The surface of the bacterial endoribonuclease YoeB that this nanobody covered consisted of an exposed strand near the N-terminus and the faces of the helices that follow it. It presented aromatic and aliphatic side chains, several charged groups, and a stretch of backbone available for hydrogen bonding.

Target sequence: MRNIVFEPKAFQDFNNWARDDKKVYGKIVGLIDDILRNPFDGIGKPEPLKYELKGCWSRRITDEHRLVYRINEDAVIVISCKFHYER

Starting nanobody: QLQLVESGGGLVQPGGSLRLSCEASGFLVSENVMYWYRQAPGKQRELVAFIPPNGDTNYADSVKGRFTISRDNAKNTVYLQMNSLRPEDTAIYYCVTHQIRGFTMRRYWGKGTPVTVSS

The predicted pose of the binder on its target:
Amino acid sequence: MRNIVFEPKAFQDFNNWARDDKKVYGKIVGLIDDILRNPFDGIGKPEPLKYELKGCWSRRITDEHRLVYRINEDAVIVISCKFHYER
Amino acid sequence: QLQLVESGGGLVQPGGSLRLSCEASGFLVSENVMYWYRQAPGKQRELVAFIPPNGDTNYADSVKGRFTISRDNAKNTVYLQMNSLRPEDTAIYYCVTHQIRGFTMRRYWGKGTPVTVSS
Repeated sequence: MRNIVFEPKAFQDFNNWARDDKKVYGKIVGLIDDILRNPFDGIGKPEPLKYELKGCWSRRITDEHRLVYRINEDAVIVISCKFHYER
Repeated sequence: QLQLVESGGGLVQPGGSLRLSCEASGFLVSENVMYWYRQAPGKQRELVAFIPPNGDTNYADSVKGRFTISRDNAKNTVYLQMNSLRPEDTAIYYCVTHQIRGFTMRRYWGKGTPVTVSS
């Protein structure tokens, strides 16, 4: 099973969610669980990203927030878990 | 060393109640997010409930209103009170926490305590 690694801003936001919004936090945990099982398919409408984020994937947390991640051989790298990215 | 030891599982009839306990050592339950997960036979593990350090609990929709997570910081113990039990609650229940070191998350799982709800 791959490790979970956070970029620094994603780490800060993940910890802040545990303090600030239990529903968002729980959704992120559920998405991470599903990504570990099914990196590119499953809950949260997984979609590949384009342009500046090519190679990354997105899953919906809420209408406002997305979980942005990429996968390598050994890890799931969480790039963002707050806000909705724009092209 | 981090340890999580669950207890309190067993056989119970539908509509019954059971209280699970998770005794933690090597860290403080008051300073970490504590989770209950369950895994039914042939199913994937699912998050049931969690309690973060601020105490603002959360529940899966399937157990909301029936299950209550709580903790006793003096005993370093987390509980899951399960009421109005249904056959679909039959599972192995796991106490879980995580630690993040160098931005890597490591999960720590208890051994699990089996719960069977059967008439």

The structures described here were computed, and every gain or loss in binding was a prediction, not a measurement. Residues are numbered sequentially along each chain, without an antibody numbering scheme.

In the starting model, the binder's CDR3 loop ran along the target's strand at Ile4 and Phe6. CDR1 and CDR2 lay against the target around Lys22, Tyr25 and Val29, while framework residues reached the target's Asp33 and Arg37. Each trial made one substitution in the running best and was compared with it.

Trial 1 changed the binder's Tyr35 to Asn in CDR1, and was predicted to weaken binding greatly. The tyrosine had hydrogen-bonded to the target's Tyr25 and rested against both that ring and Val29. Asparagine is probably too short to do the same, but the variant could not be placed reliably on the target, so its contacts were unknown. Tyr35 stayed.

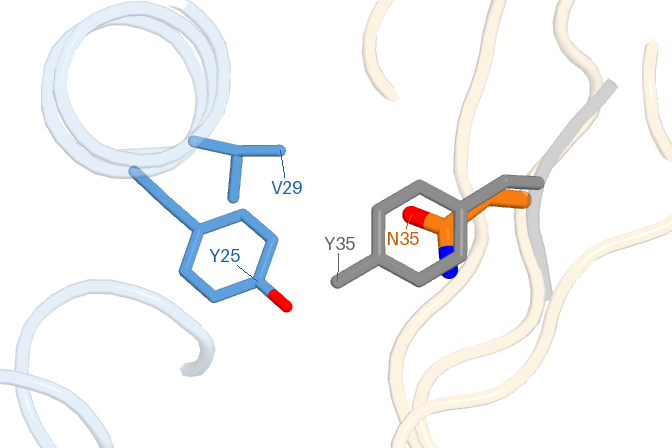
Tyr35 to Asn, with the old side chain in gray, the new one in orange, and the target's Tyr25 and Val29 in blue. Only one of the repeated predictions is pictured each time, with dashes for its possible hydrogen bonds; the text counts only contacts that most of the models share.

Trial 2 changed Arg107 to Phe in CDR3, and the variant far outperformed the start in silico. The arginine had formed a salt bridge with the target's Asp33, whereas the phenylalanine settled against the target's Ile4, Val29 and Leu36. The binder's Arg45 took over the salt bridge, though it also came up against the like-charged target Arg37. The binder's Tyr37 lost its hydrogen bond to Asp33, and its Gln44 lost packing with Arg37. Covering a hydrophobic patch while Asp33 still had a partner probably outweighed those costs. This variant became the running best.

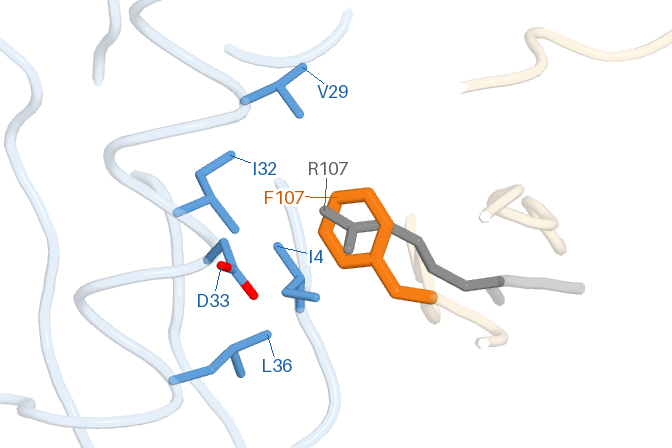
Arg107 to Phe, with the target's Ile4, Val29, Ile32, Asp33 and Leu36.

In trial 3, Thr104 to Ile in CDR3 was predicted to weaken binding. Both side chains lay against the target's Asn3, and the neighboring binder residue Met105 lost contact with the target's Ile32. These small differences did not clearly explain the result, and threonine was kept.

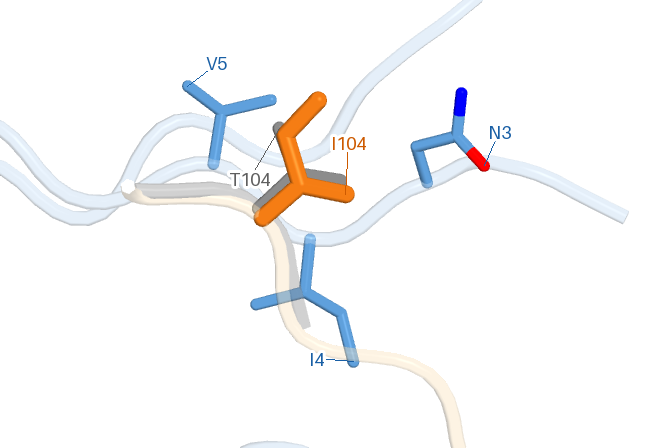
Thr104 to Ile, beside the target's Asn3, Ile4 and Val5.

Trial 4, Asp56 to Ser in CDR2, left predicted binding about the same. The aspartate had lain against the target's Lys22 and formed a salt bridge with it, while serine only grazed the lysine. Charge pairs often contribute little where water competes for both partners, which may have applied here. The substitution was not carried forward.

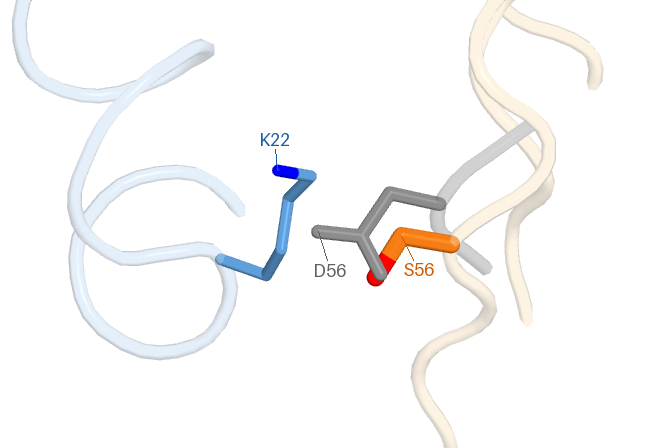
Asp56 to Ser, with the target's Lys22.

Trial 5 changed Ile100 to Phe in CDR3 and was predicted to strengthen binding. Isoleucine had packed only against the target's Phe11, but the new ring also reached Phe6 and Phe14. A larger, flat side chain seemed to fit this aromatic cluster more fully. Elsewhere, the binder's Tyr35 gained packing against the target's Tyr25, while its Met105 and Phe107 drew away from the target's Ile32 and Leu36, respectively. Phe100 joined Phe107 in the running best.

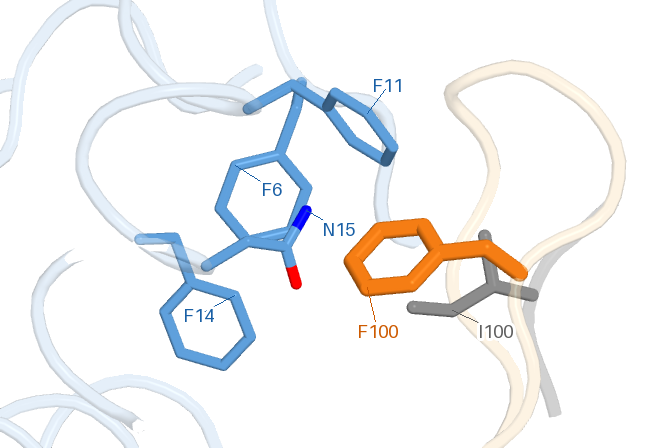
Ile100 to Phe, with the target's Phe6, Phe11, Phe14 and Asn15.

In trial 6, the CDR3 substitution Phe103 to Tyr roughly matched the running best in silico. Either ring rested on the target's Pro8 and Phe11, and the backbone hydrogen bond to the target's Phe6 persisted. The added hydroxyl found no new partner, and phenylalanine stayed.

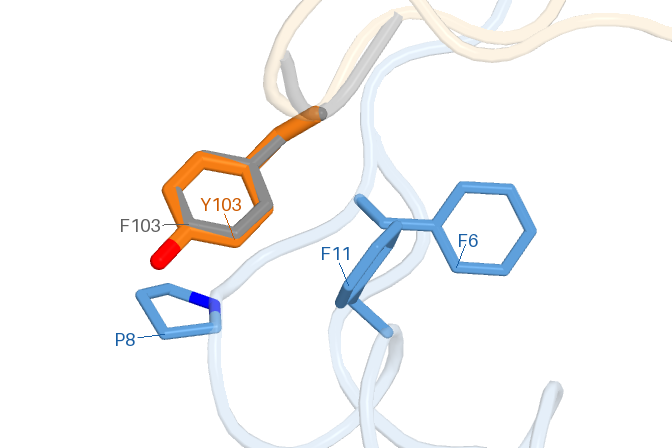
Phe103 to Tyr, beside the target's Phe6, Pro8 and Phe11.

Trial 7 changed the binder's Thr104 to Met, with no appreciable effect on predicted binding. Methionine leaned on the target's Asn3 just as threonine had. Its extra length brought no further contact, and it was not adopted.

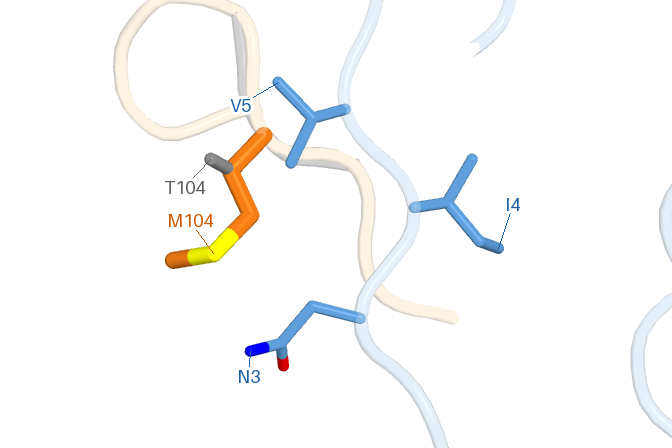
Thr104 to Met, with the target's Asn3, Ile4 and Val5.

Trial 8 changed Tyr35 to Asp in CDR1, and the variant underperformed by a wide margin in silico. Aspartate lost the hydrogen bond and packing with the target's Tyr25 and scarcely reached Val29. The binder's His98 picked up both kinds of contact with Tyr25 and its Met105 regained the target's Ile32, but its Gln44 lost a hydrogen bond to the target's Arg37. Together with the asparagine result, this suggested that a short polar side chain, charged or neutral, could not replace the ring. Tyr35 was retained.

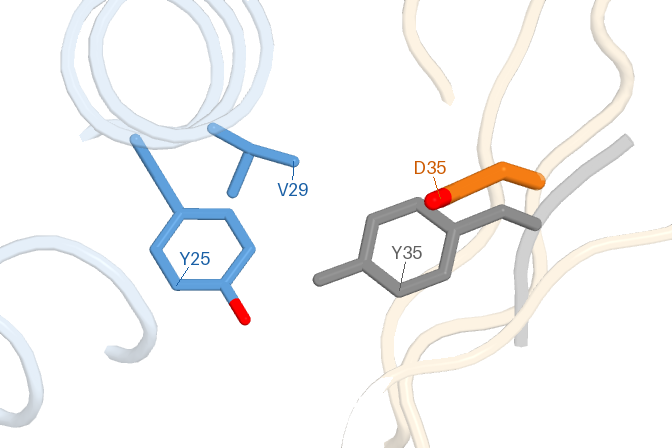
Tyr35 to Asp, with the target's Tyr25 and Val29.

In trial 9, Thr104 to Phe in CDR3 made little difference to predicted binding. The ring lay on the target's Val5 instead of Asn3, apparently an even trade. The binder's Tyr35 lost packing against the target's Tyr25, and its Lys64 moved away from the like charge of the target's Lys23. The running best was unchanged.

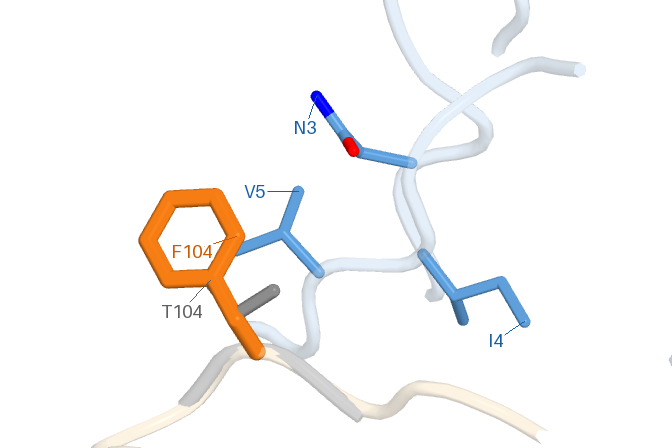
Thr104 to Phe, near the target's Asn3, Ile4 and Val5.

Trial 10, Phe103 to Met in CDR3, performed on a par with the running best in silico. Methionine preserved the backbone hydrogen bond to the target's Phe6 and the packing against Pro8 and Phe11. It also packed against Phe6, and the binder's Phe107 regained the target's Leu36. A longer list of contacts thus did not guarantee a better design, and Phe103 stayed.

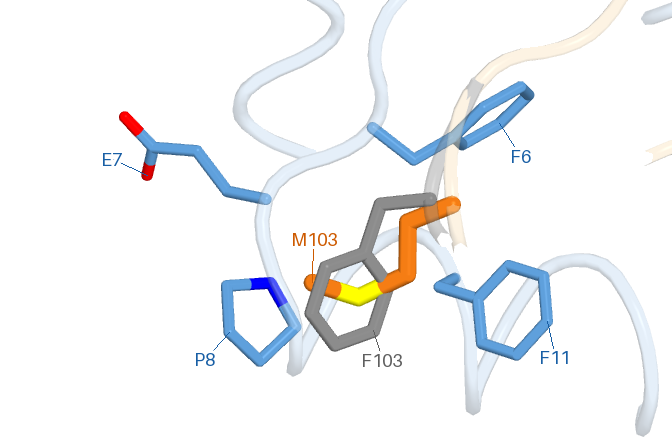
Phe103 to Met, with the target's Phe6, Glu7, Pro8 and Phe11.

Trial 11 changed Asn58 to Gly in CDR2, and predicted binding held steady. Asparagine had rested against the target's Lys22, which glycine hardly touched, and the binder's Asp56 also lost its packing there. As in trial 4, these contacts with the lysine appeared to matter little. Glycine was not kept.

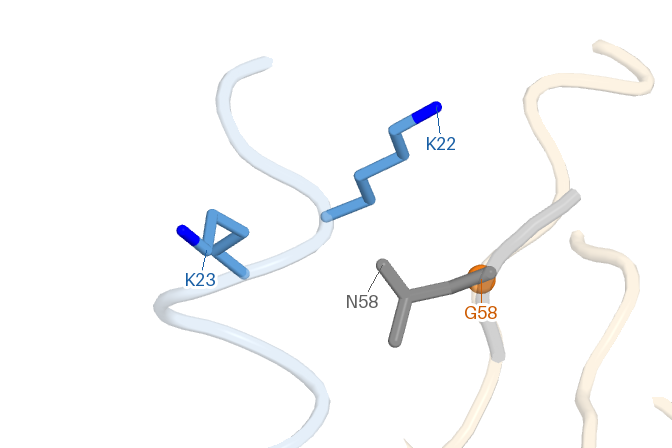
Asn58 to Gly, beside the target's Lys22 and Lys23.

In trial 12, Phe100 to Met in CDR3 was predicted to weaken binding. Methionine still met the target's Phe6 and Phe11 but no longer Phe14. The binder's Val33 and Tyr35 also lost packing against the target's Tyr25, and its Thr57 lost a backbone hydrogen bond to the target's Lys22. Both isoleucine and methionine had now missed Phe14 and fared worse than phenylalanine, suggesting that a ring spanning the whole cluster mattered. Phe100 remained.

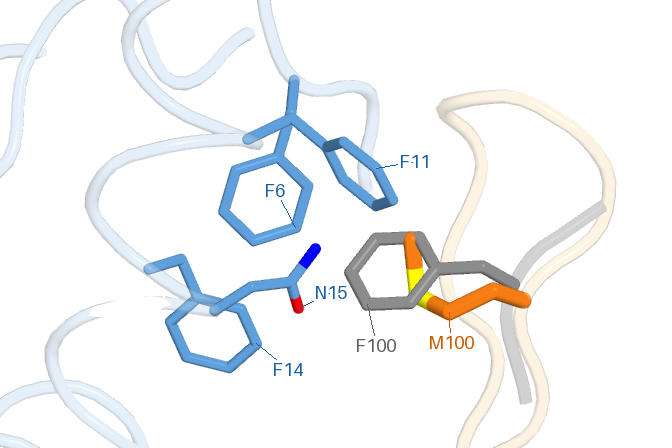
Phe100 to Met, with the target's Phe6, Phe11, Phe14 and Asn15.

Trial 13 changed Met105 to Val in CDR3 and was predicted to weaken binding sharply. Valine kept the backbone hydrogen bond to the target's Ile4 and the packing against Ile4 and Phe6, but fell short of Phe14. A new contact between the binder's Thr104 and the target's Val5 did not compensate. Methionine's long, unbranched chain probably filled space that valine left empty, and it was retained.

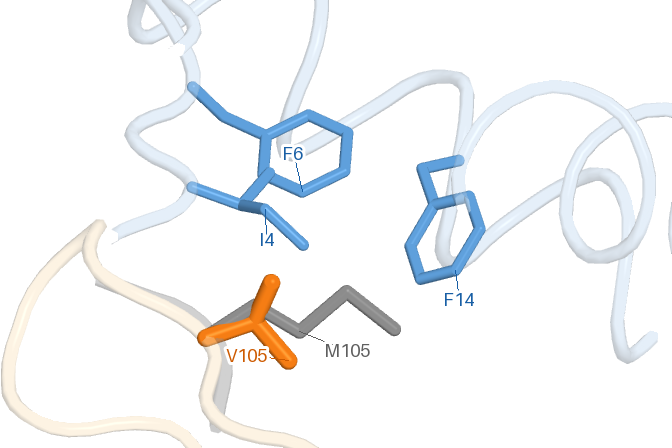
Met105 to Val, with the target's Ile4, Phe6 and Phe14.

In trial 14, Thr104 to Arg in CDR3 was essentially neutral in silico. Arginine gave up threonine's packing against the target's Asn3 and only brushed Asn3, Ile4 and Val5. This implied that the side chain here contributed little, and the substitution was set aside.

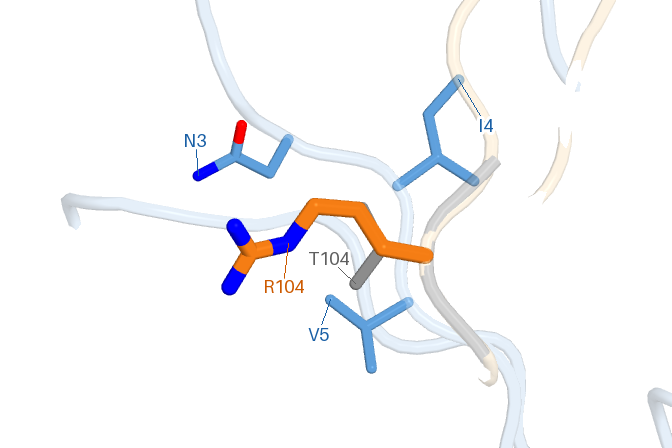
Thr104 to Arg, alongside the target's Asn3, Ile4 and Val5.

Trial 15 changed Pro52 to Leu in CDR2, and the variant outperformed the running best in silico. Proline had made only glancing contact with the target's Ala18, whereas leucine fitted against both Ala18 and Tyr25. The binder's Tyr35 lost its packing against Tyr25, and its Asp56 lost both packing and the salt bridge with the target's Lys22. The longer nonpolar side chain apparently gained more than those contacts had been worth. Leu52 was carried forward.

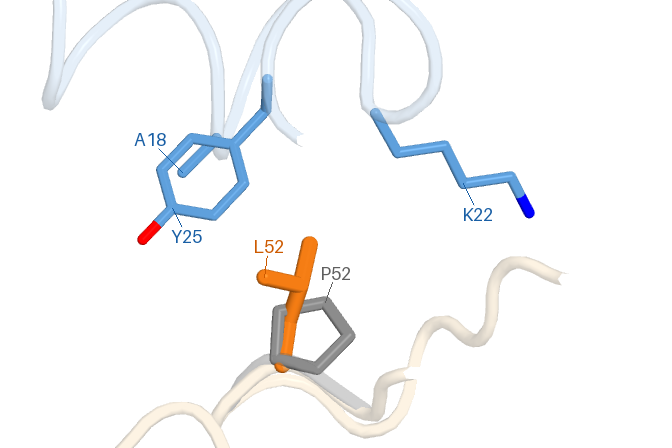
Pro52 to Leu, with the target's Ala18, Lys22 and Tyr25.

Trial 16, Thr104 to Tyr in CDR3, left predicted binding much as it was. Tyrosine lay across the target's Val5 as well as Asn3, but covering more of this side of the strand brought no evident benefit. Threonine stayed.

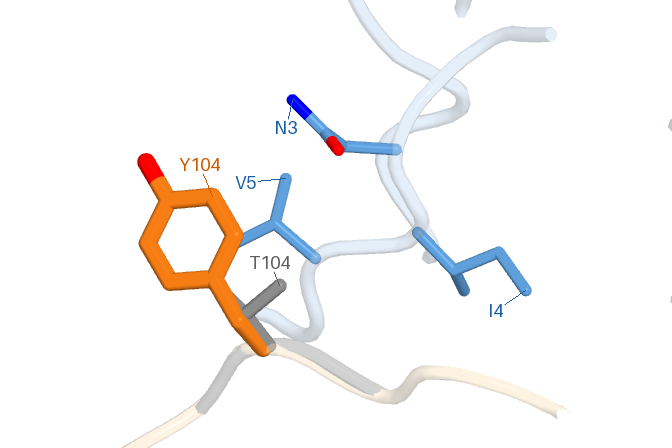
Thr104 to Tyr, with the target's Asn3, Ile4 and Val5.

In trial 17, Asn58 to Ser in CDR2 came out level with the running best in silico. Serine rested against the target's Lys22 as asparagine had. The result agreed with the tolerance seen with glycine, and the substitution was not adopted.

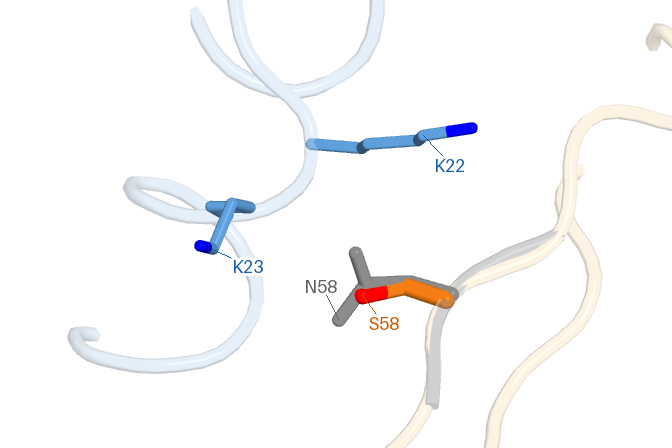
Asn58 to Ser, near the target's Lys22 and Lys23.

Trial 18 changed His98 to Phe in CDR3, and the variant underperformed in silico. Histidine had only skimmed the target's Phe14 and Tyr25, while phenylalanine pressed against Phe14, and the binder's Met105 and Phe107 gained contact with the target's Ile32. However, the binder's Tyr35 lost its hydrogen bond to Tyr25, and its Leu52 exchanged the target's Ala18 for Lys22. The larger, nonpolar ring may have unsettled its neighbors. His98 was kept.

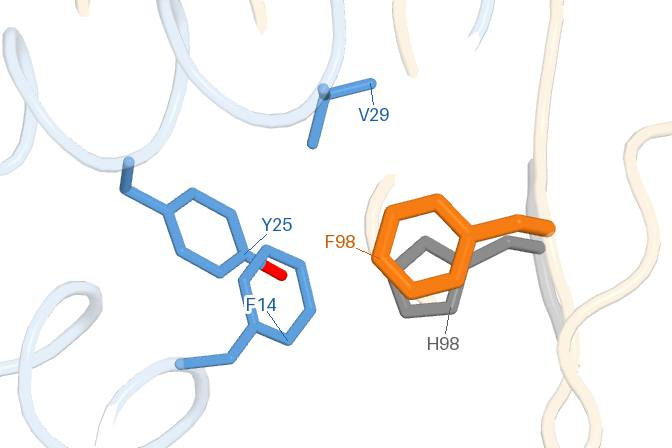
His98 to Phe, with the target's Phe14, Tyr25 and Val29.

In trial 19, Thr57 to Ile in CDR2 had no clear effect on predicted binding and was not kept. Both residues hydrogen-bonded to the target's Lys22 through their backbone, which requires no particular side chain. The binder's Tyr37 gained packing against the target's Asp33, and its Tyr35 again lost the hydrogen bond to the target's Tyr25, so that loss alone was unlikely to explain trial 18.

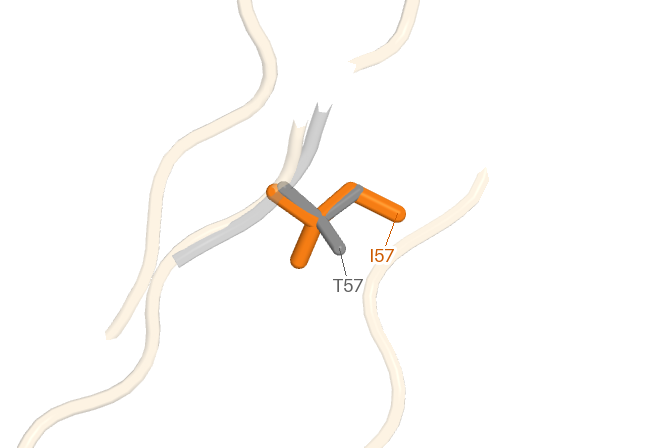
Thr57 to Ile, with no target residue near enough to be drawn.

The best design of the series was that of trial 15, combining Arg107 to Phe, Ile100 to Phe and Pro52 to Leu. It far outperformed the start in silico, and its interface was modelled with confidence.

Final nanobody: QLQLVESGGGLVQPGGSLRLSCEASGFLVSENVMYWYRQAPGKQRELVAFILPNGDTNYADSVKGRFTISRDNAKNTVYLQMNSLRPEDTAIYYCVTHQFRGFTMRFYWGKGTPVTVSS

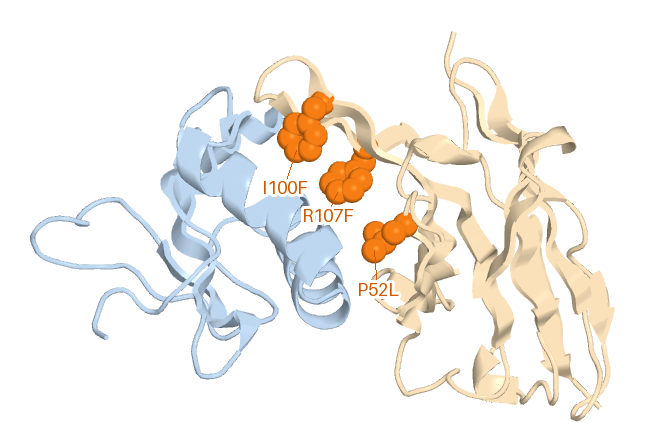
The whole final complex, with the target in pale blue, the binder in pale orange, and the binder's Leu52, Phe100 and Phe107 side chains as orange spheres.

The predictions favored a binder that covered YoeB's nonpolar surface with side chains large enough to reach it. In CDR3, that meant an aromatic ring at position 100 across the target's Phe6, Phe11 and Phe14, a long hydrophobic chain at 105 extending to Phe14, and phenylalanine rather than arginine at 107 against the target's Ile4 and Val29. Around the target's Tyr25, they favored tyrosine at binder position 35 and leucine at 52. Backbone hydrogen bonds from binder positions 103 and 105 aligned CDR3 with the target's strand, while the framework's Gln44 and Arg45, which were never varied, supplied polar partners for the target's Arg37 and Asp33.

The predictions disfavored short polar residues at binder position 35, valine at 105, the nonaromatic residues tried at 100, phenylalanine at 98 and isoleucine at 104. They were largely indifferent to the other substitutions at 104, to the choice among phenylalanine, tyrosine and methionine at 103, and to the changes at 56 through 58 near the target's Lys22. Added contact was rewarded only in particular places, where it completed the packing on the target's hydrophobic patches.